User: The target is ommochrome-binding protein from Papilio.

Target sequence: MFYKDGLYYSTYPKEEAYFFKDGVYNRIEELKDTRAMLIALDDNKNIYFSNSSGLFKYNKSNKEILTLGVDVVNGMNSDANGKLYFTSPNGIFRINDKLNTIERLVTLENVYGAAIEKDGSVLCGTDEGIIRFKKSDKCKL

Starting minibinder sequence: MSIFSRVRRAAAEALANGENEVRLELDDEDDVVEAAAEIDENGRTIFHFRRKDGSFFEVELLQ

The two are predicted to dock like this:
Amino acid sequence: MFYKDGLYYSTYPKEEAYFFKDGVYNRIEELKDTRAMLIALDDNKNIYFSNSSGLFKYNKSNKEILTLGVDVVNGMNSDANGKLYFTSPNGIFRINDKLNTIERLVTLENVYGAAIEKDGSVLCGTDEGIIRFKKSDKCKL
Amino acid sequence: MSIFSRVRRAAAEALANGENEVRLELDDEDDVVEAAAEIDENGRTIFHFRRKDGSFFEVELLQ
Repeated sequence: MFYKDGLYYSTYPKEEAYFFKDGVYNRIEELKDTRAMLIALDDNKNIYFSNSSGLFKYNKSNKEILTLGVDVVNGMNSDANGKLYFTSPNGIFRINDKLNTIERLVTLENVYGAAIEKDGSVLCGTDEGIIRFKKSDKCKL
Repeated sequence: MSIFSRVRRAAAEALANGENEVRLELDDEDDVVEAAAEIDENGRTIFHFRRKDGSFFEVELLQ
């Protein structure tokens, strides 16, 4: 997962988190022993990660891991402004990083990965193909 | 079944009947109360949804 000028990822099978920038691999010590699979950052450089137990936030201020109460995360990414989105099997969600709460944006079935476009649209894979979800300011109806 | 899947199914049936638009009145999860689908001349399918609070969202099918 790219954020500004580097790549955040985890390894298999050790599930160790790394940040790659300028040809250098750096272990993310804050995520040691978390077995993180998906990693994303918000605009304040807080670290969000998922594992087999759910979705979590690493709070840099108190160095504690907060559970966000989500069971399954299939994809996670941030937009250009550092706002975080994730997908589960039943929807597309946004993280409220001030309240540490989860907002459901839409209910969908069999949703996989997510990518965020420059305009804030969410691209995601489903069993029925790739879709683009977008909040709209104009009524076509 | 999600509201998107239901609207997609209705749109596919309309296309099979030679139509390129379908509209539905709904009351369902995500507070969607109205939906429409359009299929342009290039085969692009766009779904439009209106919620109870007056907000809108779109789902576009990509190849």

Expert: All structures and binding effects here are predictions, not measurements, and may be mistaken.

User: What happens when the binder changes arginine 50 to glutamate and leucine 62 to tyrosine?

Expert: Predicted affinity decreases, so the starting design remains the incumbent. Its Leu62, on strand 4, pairs backbones with target Ile130 and packs against Ile130, Ile131 and Arg132, while its Arg50, on strand 3, grazes target Leu141. The candidate cannot be placed reliably, leaving its contacts unknown.

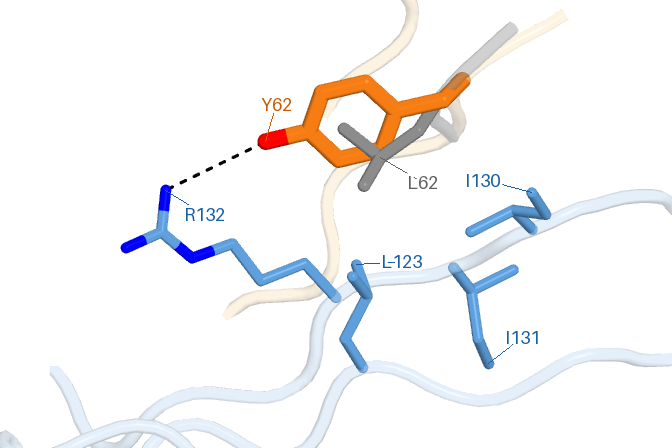
Leucine 62 to tyrosine, with the old side chain gray, the new one orange, and target Leu123, Ile130, Ile131 and Arg132 blue. Each close-up shows one of several predicted models, with close polar atoms joined by dashes; the text counts only contacts that most of the models share.

User: What about arginine 8 to tyrosine with phenylalanine 56 to valine?

Expert: The calculation disfavors the pair. In the incumbent, Arg8 on the helix forms a salt bridge with target Glu128, and Phe56 on strand 4 rests against target Ser136 and Cys139. Losing either the charge or the ring could matter, but the new binding arrangement is uncertain.

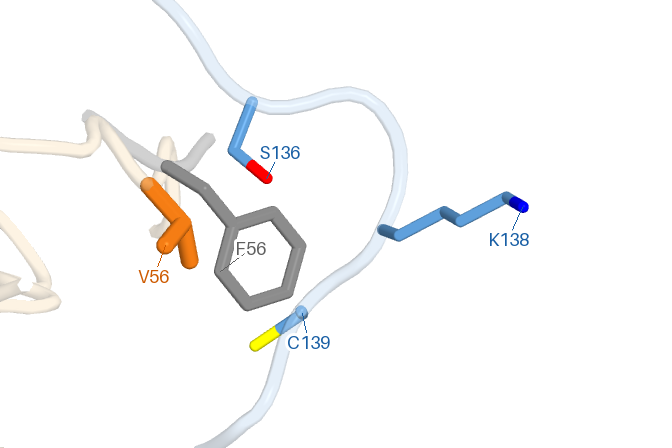
Phenylalanine 56 to valine, near target Ser136, Lys138 and Cys139.

User: And glutamate 34 to glutamine with leucine 62 to aspartate?

Expert: Predicted affinity decreases sharply. Binder Glu34, on strand 2, originally lies against target Leu141. No dependable complex emerges, but aspartate would put a charge where leucine covers two target isoleucines, plausibly a costly place to shed water.

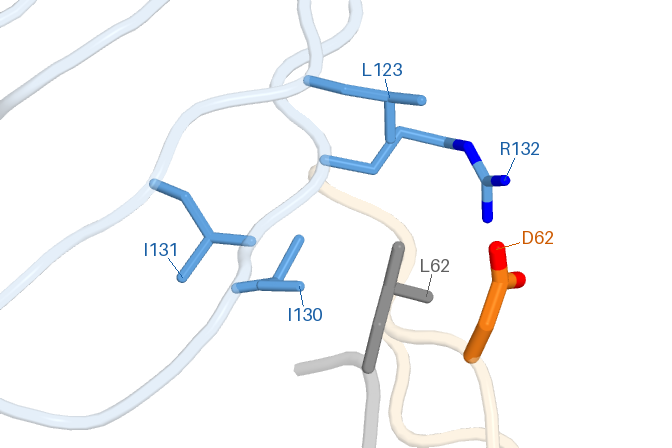
Leucine 62 to aspartate, overlaid on the incumbent's pose beside target Ile130, Ile131 and Arg132.

User: How do alanine 35 to leucine and phenylalanine 56 to glutamine fare?

Expert: They are disfavored by the calculation. Binder Ala35, on strand 2, only brushes target Leu141. A flexible, polar glutamine may replace the ring poorly against target Ser136 and Cys139, though the candidate's placement is too doubtful to tell.

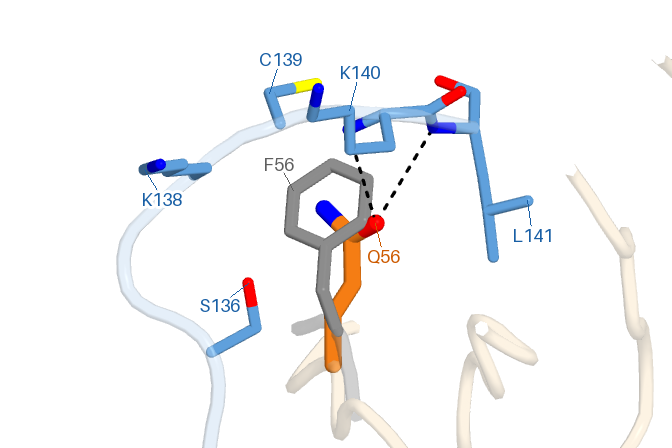
Phenylalanine 56 to glutamine, with target Ser136, Cys139 and Leu141.

User: What follows from arginine 23 to glutamine and glutamate 34 to proline?

Expert: There is a large decrease in predicted affinity. The incumbent's Arg23, on strand 1, and Glu34 both lean on target Leu141. Proline lacks a backbone amide hydrogen and may distort strand 2, but there is no trustworthy complex to confirm this.

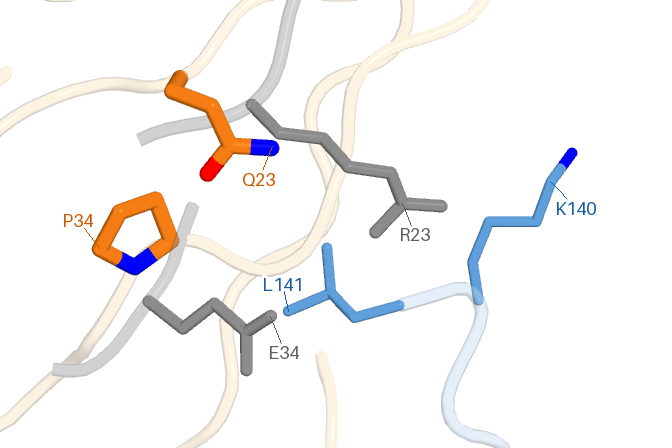
Glutamate 34 to proline and arginine 23 to glutamine, overlaid on the incumbent's pose near target Lys140 and Leu141.

User: Suppose methionine 1 to glutamine accompanies glutamate 34 to glutamine?

Expert: Predicted affinity decreases. Met1, at the binder's tip, hardly reaches target Glu109, so suspicion falls more naturally on changing Glu34 beside target Leu141. However, neither substitution is tested alone, and the new contacts are unresolved.

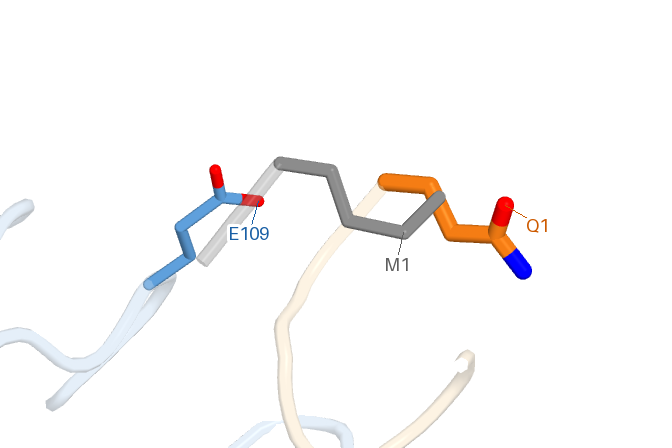
Methionine 1 to glutamine, beside target Glu109.

User: What about glutamate 29 to leucine and valine 59 to tryptophan?

Expert: The calculation disfavors this candidate. The binder's loop residue Glu29 skims target Thr107, while Val59 on strand 4 sits against target Ile131. Tryptophan may be too bulky there, although no clear docking geometry is available to show it.

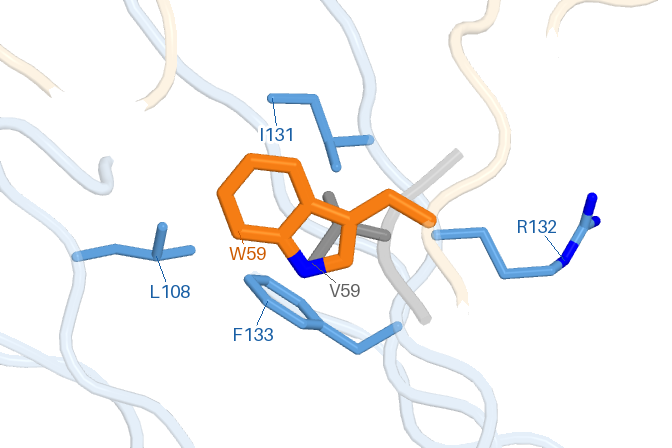
Valine 59 to tryptophan, among target Leu108, Ile131 and Phe133.

User: And glutamate 58 to threonine with leucine 62 to phenylalanine?

Expert: Predicted affinity increases, and this candidate becomes the incumbent. Both strand 4 positions keep their backbone hydrogen bonds, Thr58 to target Lys134 and Phe62 to target Ile130. The ring packs against target Ile130 and Arg132 but gives up Ile131, while binder Leu61 gains contact with target Glu128 and Gly129. Threonine's preference for strands and the ring's broad surface could each contribute.

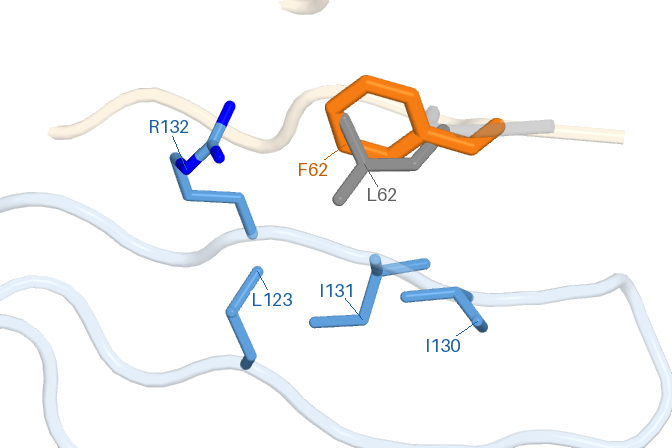
Leucine 62 to phenylalanine, with target Leu123, Ile130, Ile131 and Arg132.

User: What do methionine 1 to glutamate and valine 59 to leucine do?

Expert: The calculation favors them, and both carry forward. Binder position 1 stays marginal beside target Glu109. Leu59 retains valine's contact with target Ile131 and also reaches Phe133, while binder Phe4 now meets target Ile131. The longer side chain probably fills this hydrophobic patch better, though its effect is not isolated.

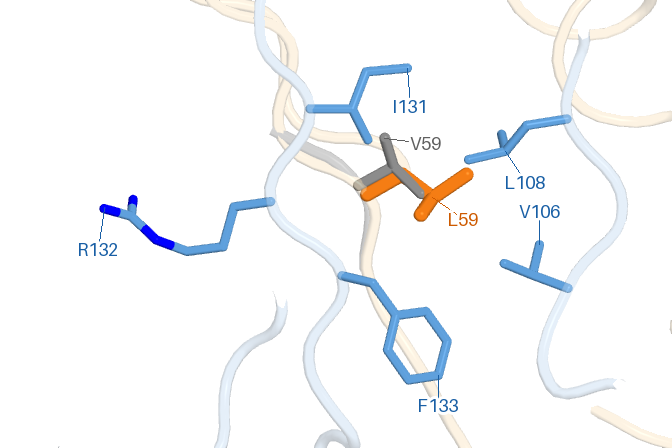
Valine 59 to leucine, among target Val106, Leu108, Ile131 and Phe133.

User: How about arginine 8 to asparagine and phenylalanine 49 to tyrosine?

Expert: Predicted affinity is essentially unchanged, so the incumbent stays. Asn8 loses the salt bridge to target Glu128, and position 49 on strand 3 only grazes target Leu141 with either ring. Binder Ser2 gains a hydrogen bond to target Glu109, and binder Phe4 gains packing against target Glu128, which may compensate.

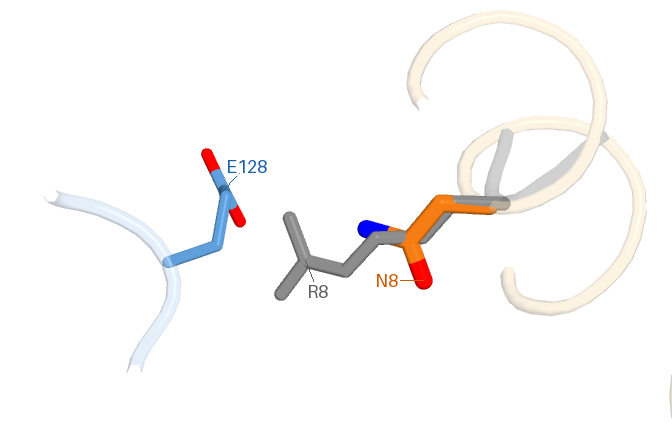
Arginine 8 to asparagine, beside target Glu128.

User: What happens with arginine 23 to glutamate and phenylalanine 56 to histidine?

Expert: They are strongly disfavored by the calculation. In this incumbent, Arg23 donates a hydrogen bond to the backbone of target Lys140, which glutamate cannot do. Histidine would also offer target Ser136 and Cys139 a smaller, more polar ring. Both explanations are tentative because the candidate has no reliable placement.

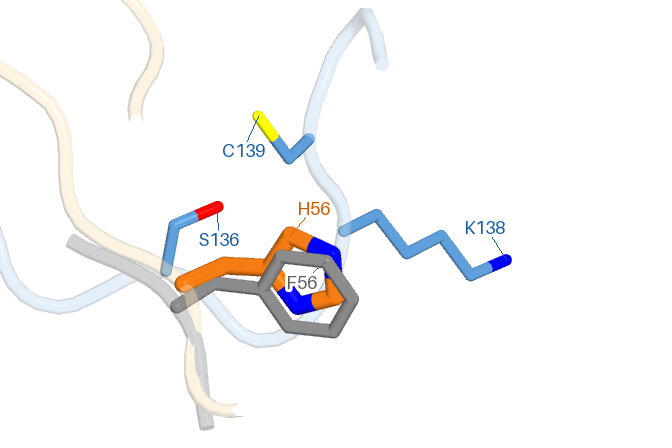
Phenylalanine 56 to histidine, near target Ser136, Lys138 and Cys139.

User: And serine 2 to threonine with alanine 36 to leucine?

Expert: Predicted affinity increases, making this the new incumbent. On strand 2, Ala36 scarcely reaches target Leu141, whereas Leu36 packs against both Lys140 and Leu141. In the opening loop, Thr2 still touches target Glu109 but loses serine's backbone hydrogen bond to it and the contact with target Thr107. Binder Ser5 also loses its bond to Glu109. The added nonpolar packing plausibly outweighs these losses.

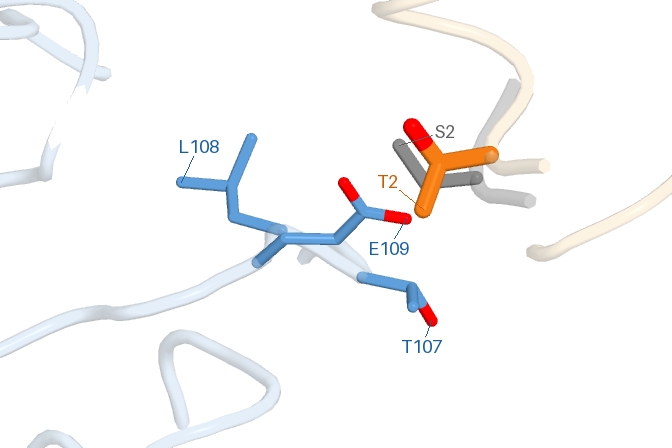
Serine 2 to threonine, alongside target Thr107, Leu108 and Glu109.

User: What about leucine 59 to isoleucine and leucine 61 to tyrosine?

Expert: Predicted affinity decreases steeply. These strand 4 leucines share target Ile131, with Leu59 also meeting target Phe133 and Leu61 meeting target Glu128 and Gly129. Earlier branching at one position and a large ring at the other may spoil that fit, but the resulting geometry is uncertain.

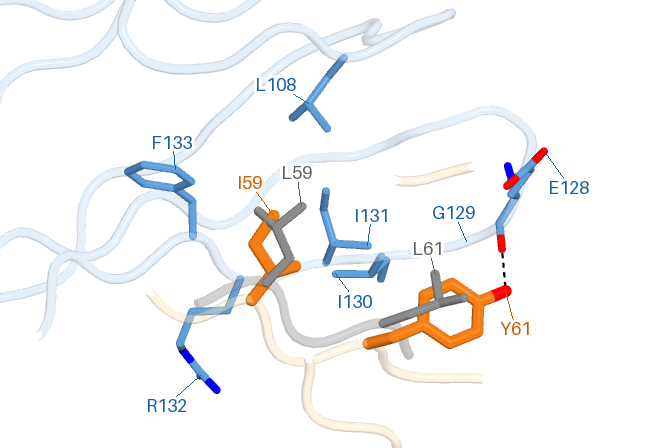
Leucine 59 to isoleucine and leucine 61 to tyrosine, with target Glu128, Gly129, Ile131 and Phe133.

User: How do serine 5 to threonine and leucine 61 to phenylalanine compare with the incumbent?

Expert: The calculation disfavors them. On the helix, Thr5 makes a hydrogen bond to target Glu109 that the incumbent's serine lacks, and binder Thr2 gains contact with target Thr107 and Leu108. However, Phe61 loses target Ile131, and binder Gln63 loses its bond to the backbone of target Glu128. This suggests that the fit of strand 4 matters more than those gains.

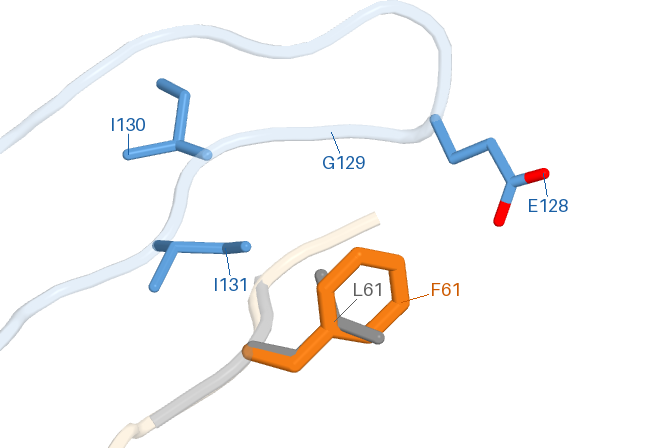
Leucine 61 to phenylalanine, beside target Glu128, Gly129, Ile130 and Ile131.

User: What comes of glutamate 34 to arginine and arginine 51 to glycine?

Expert: A large decrease in predicted affinity follows. Glycine removes the strand 3 side chain that hydrogen-bonds to the backbone of target Leu105, and may loosen the strand. Arg34 reverses a charge beside target Leu141. The candidate's position is unresolved, and either change could be responsible.

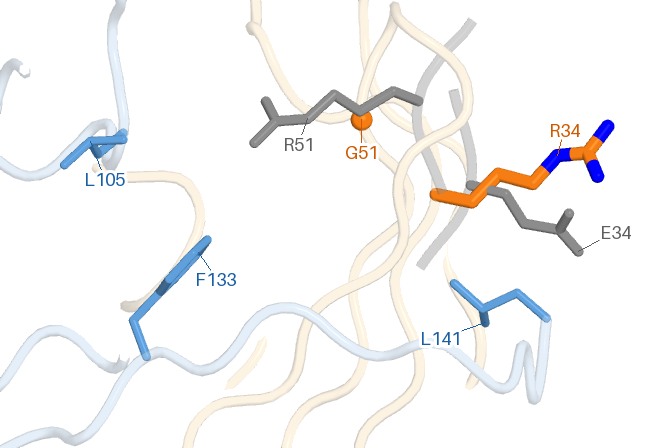
Glutamate 34 to arginine and arginine 51 to glycine, with target Leu105, Phe133 and Leu141.

User: And alanine 35 to valine with phenylalanine 56 to aspartate?

Expert: This pair is disfavored by the calculation. Val35, like alanine, only brushes target Leu141. Asp56 keeps the backbone bond to target Ser136 and the contact with Cys139, but no longer packs against Ser136. Binder Arg50 gains contact with target Leu141, apparently too little to make up for the missing ring.

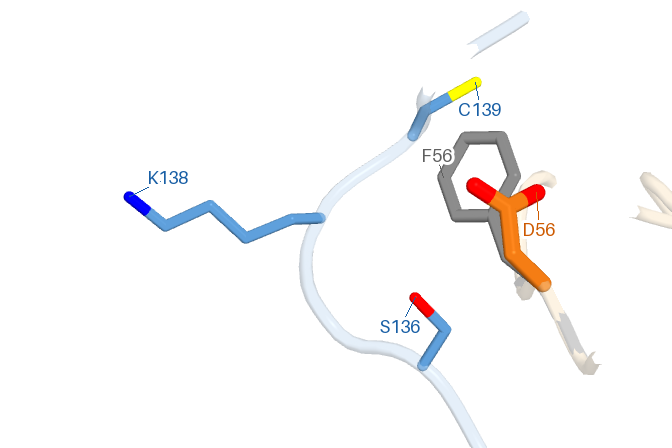
Phenylalanine 56 to aspartate, near target Ser136, Lys138 and Cys139.

User: What if alanine 35 to valine comes with phenylalanine 57 to methionine?

Expert: Predicted affinity decreases greatly. Binder Ala35 is peripheral, whereas Phe57 on strand 4 lies against target Val106 and Phe133. Flexible methionine may not reproduce a rigid ring's packing, though no credible complex shows what replaces it.

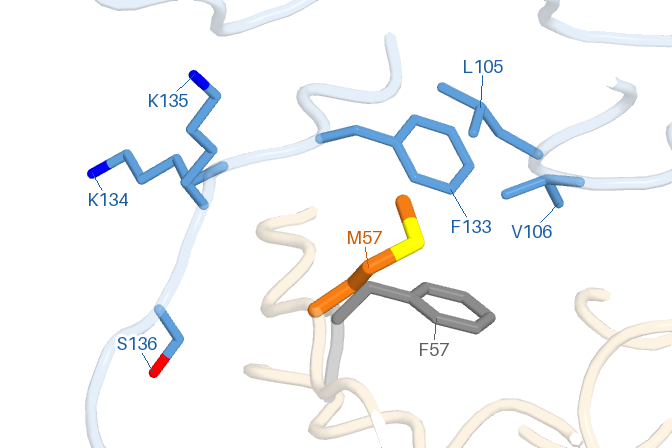
Phenylalanine 57 to methionine, among target Leu105, Val106, Phe133 and Lys135.

User: What about leucine 36 to tryptophan and arginine 51 to leucine?

Expert: The calculation strongly disfavors them. Trp36 makes no lasting contact, giving up leucine's packing against target Lys140 and Leu141. Leu51 loses the bond to target Leu105 and merely skims Lys135. Binder Glu38 loses its salt bridge to target Lys140, and binder Glu34 leaves target Leu141, although binder Phe57 gains target Lys135. Tryptophan's bulk may unseat strand 2, but the lost arginine could matter too.

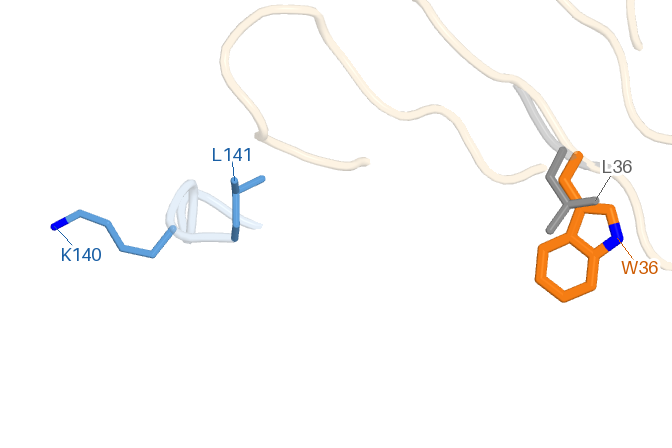
Leucine 36 to tryptophan, near target Lys140 and Leu141.

User: Which design is best overall, and what does this target want?

Expert: The incumbent is best, with predicted affinity far above the start. It carries methionine 1 to glutamate, serine 2 to threonine, alanine 36 to leucine, glutamate 58 to threonine, valine 59 to leucine and leucine 62 to phenylalanine.

Final sequence: ETIFSRVRRAAAEALANGENEVRLELDDEDDVVEALAEIDENGRTIFHFRRKDGSFFTLELFQ

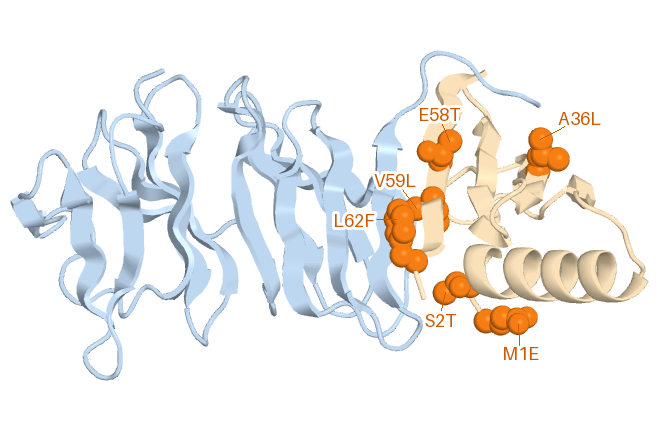
The final complex, with the target pale blue, the binder pale orange and side chains that differ from the start as orange spheres.

The predictions favor a binder whose strand 4 pairs with the target backbone, joining positions 56, 58, 60 and 62 to target Ser136, Lys134, Arg132 and Ile130. Along it they favor closely fitted hydrophobic side chains: phenylalanine at 56, 57 and 62, and leucine at 59 and 61 around target Ile131. Threonine suits position 58, and leucine at 36 extends the packing to target Lys140 and Leu141, beside binder Glu34 and His48.

Polar contacts surround this core in the favored model. Binder Arg51 and Asp30 hydrogen-bond to target Leu105 and Thr107, respectively, while binder Glu38 and Glu60 form salt bridges with target Lys140 and Arg132. The bridge from binder Arg8 appears more dispensable.

The predictions disfavor candidates that replace binder Glu34, Arg23, Arg51, Phe56 or Phe57, or that put tryptophan at 36 or 59, isoleucine at 59, aromatic rings at 61, or aspartate or tyrosine at 62. Because every candidate pairs two substitutions, these preferences for individual positions remain inferences.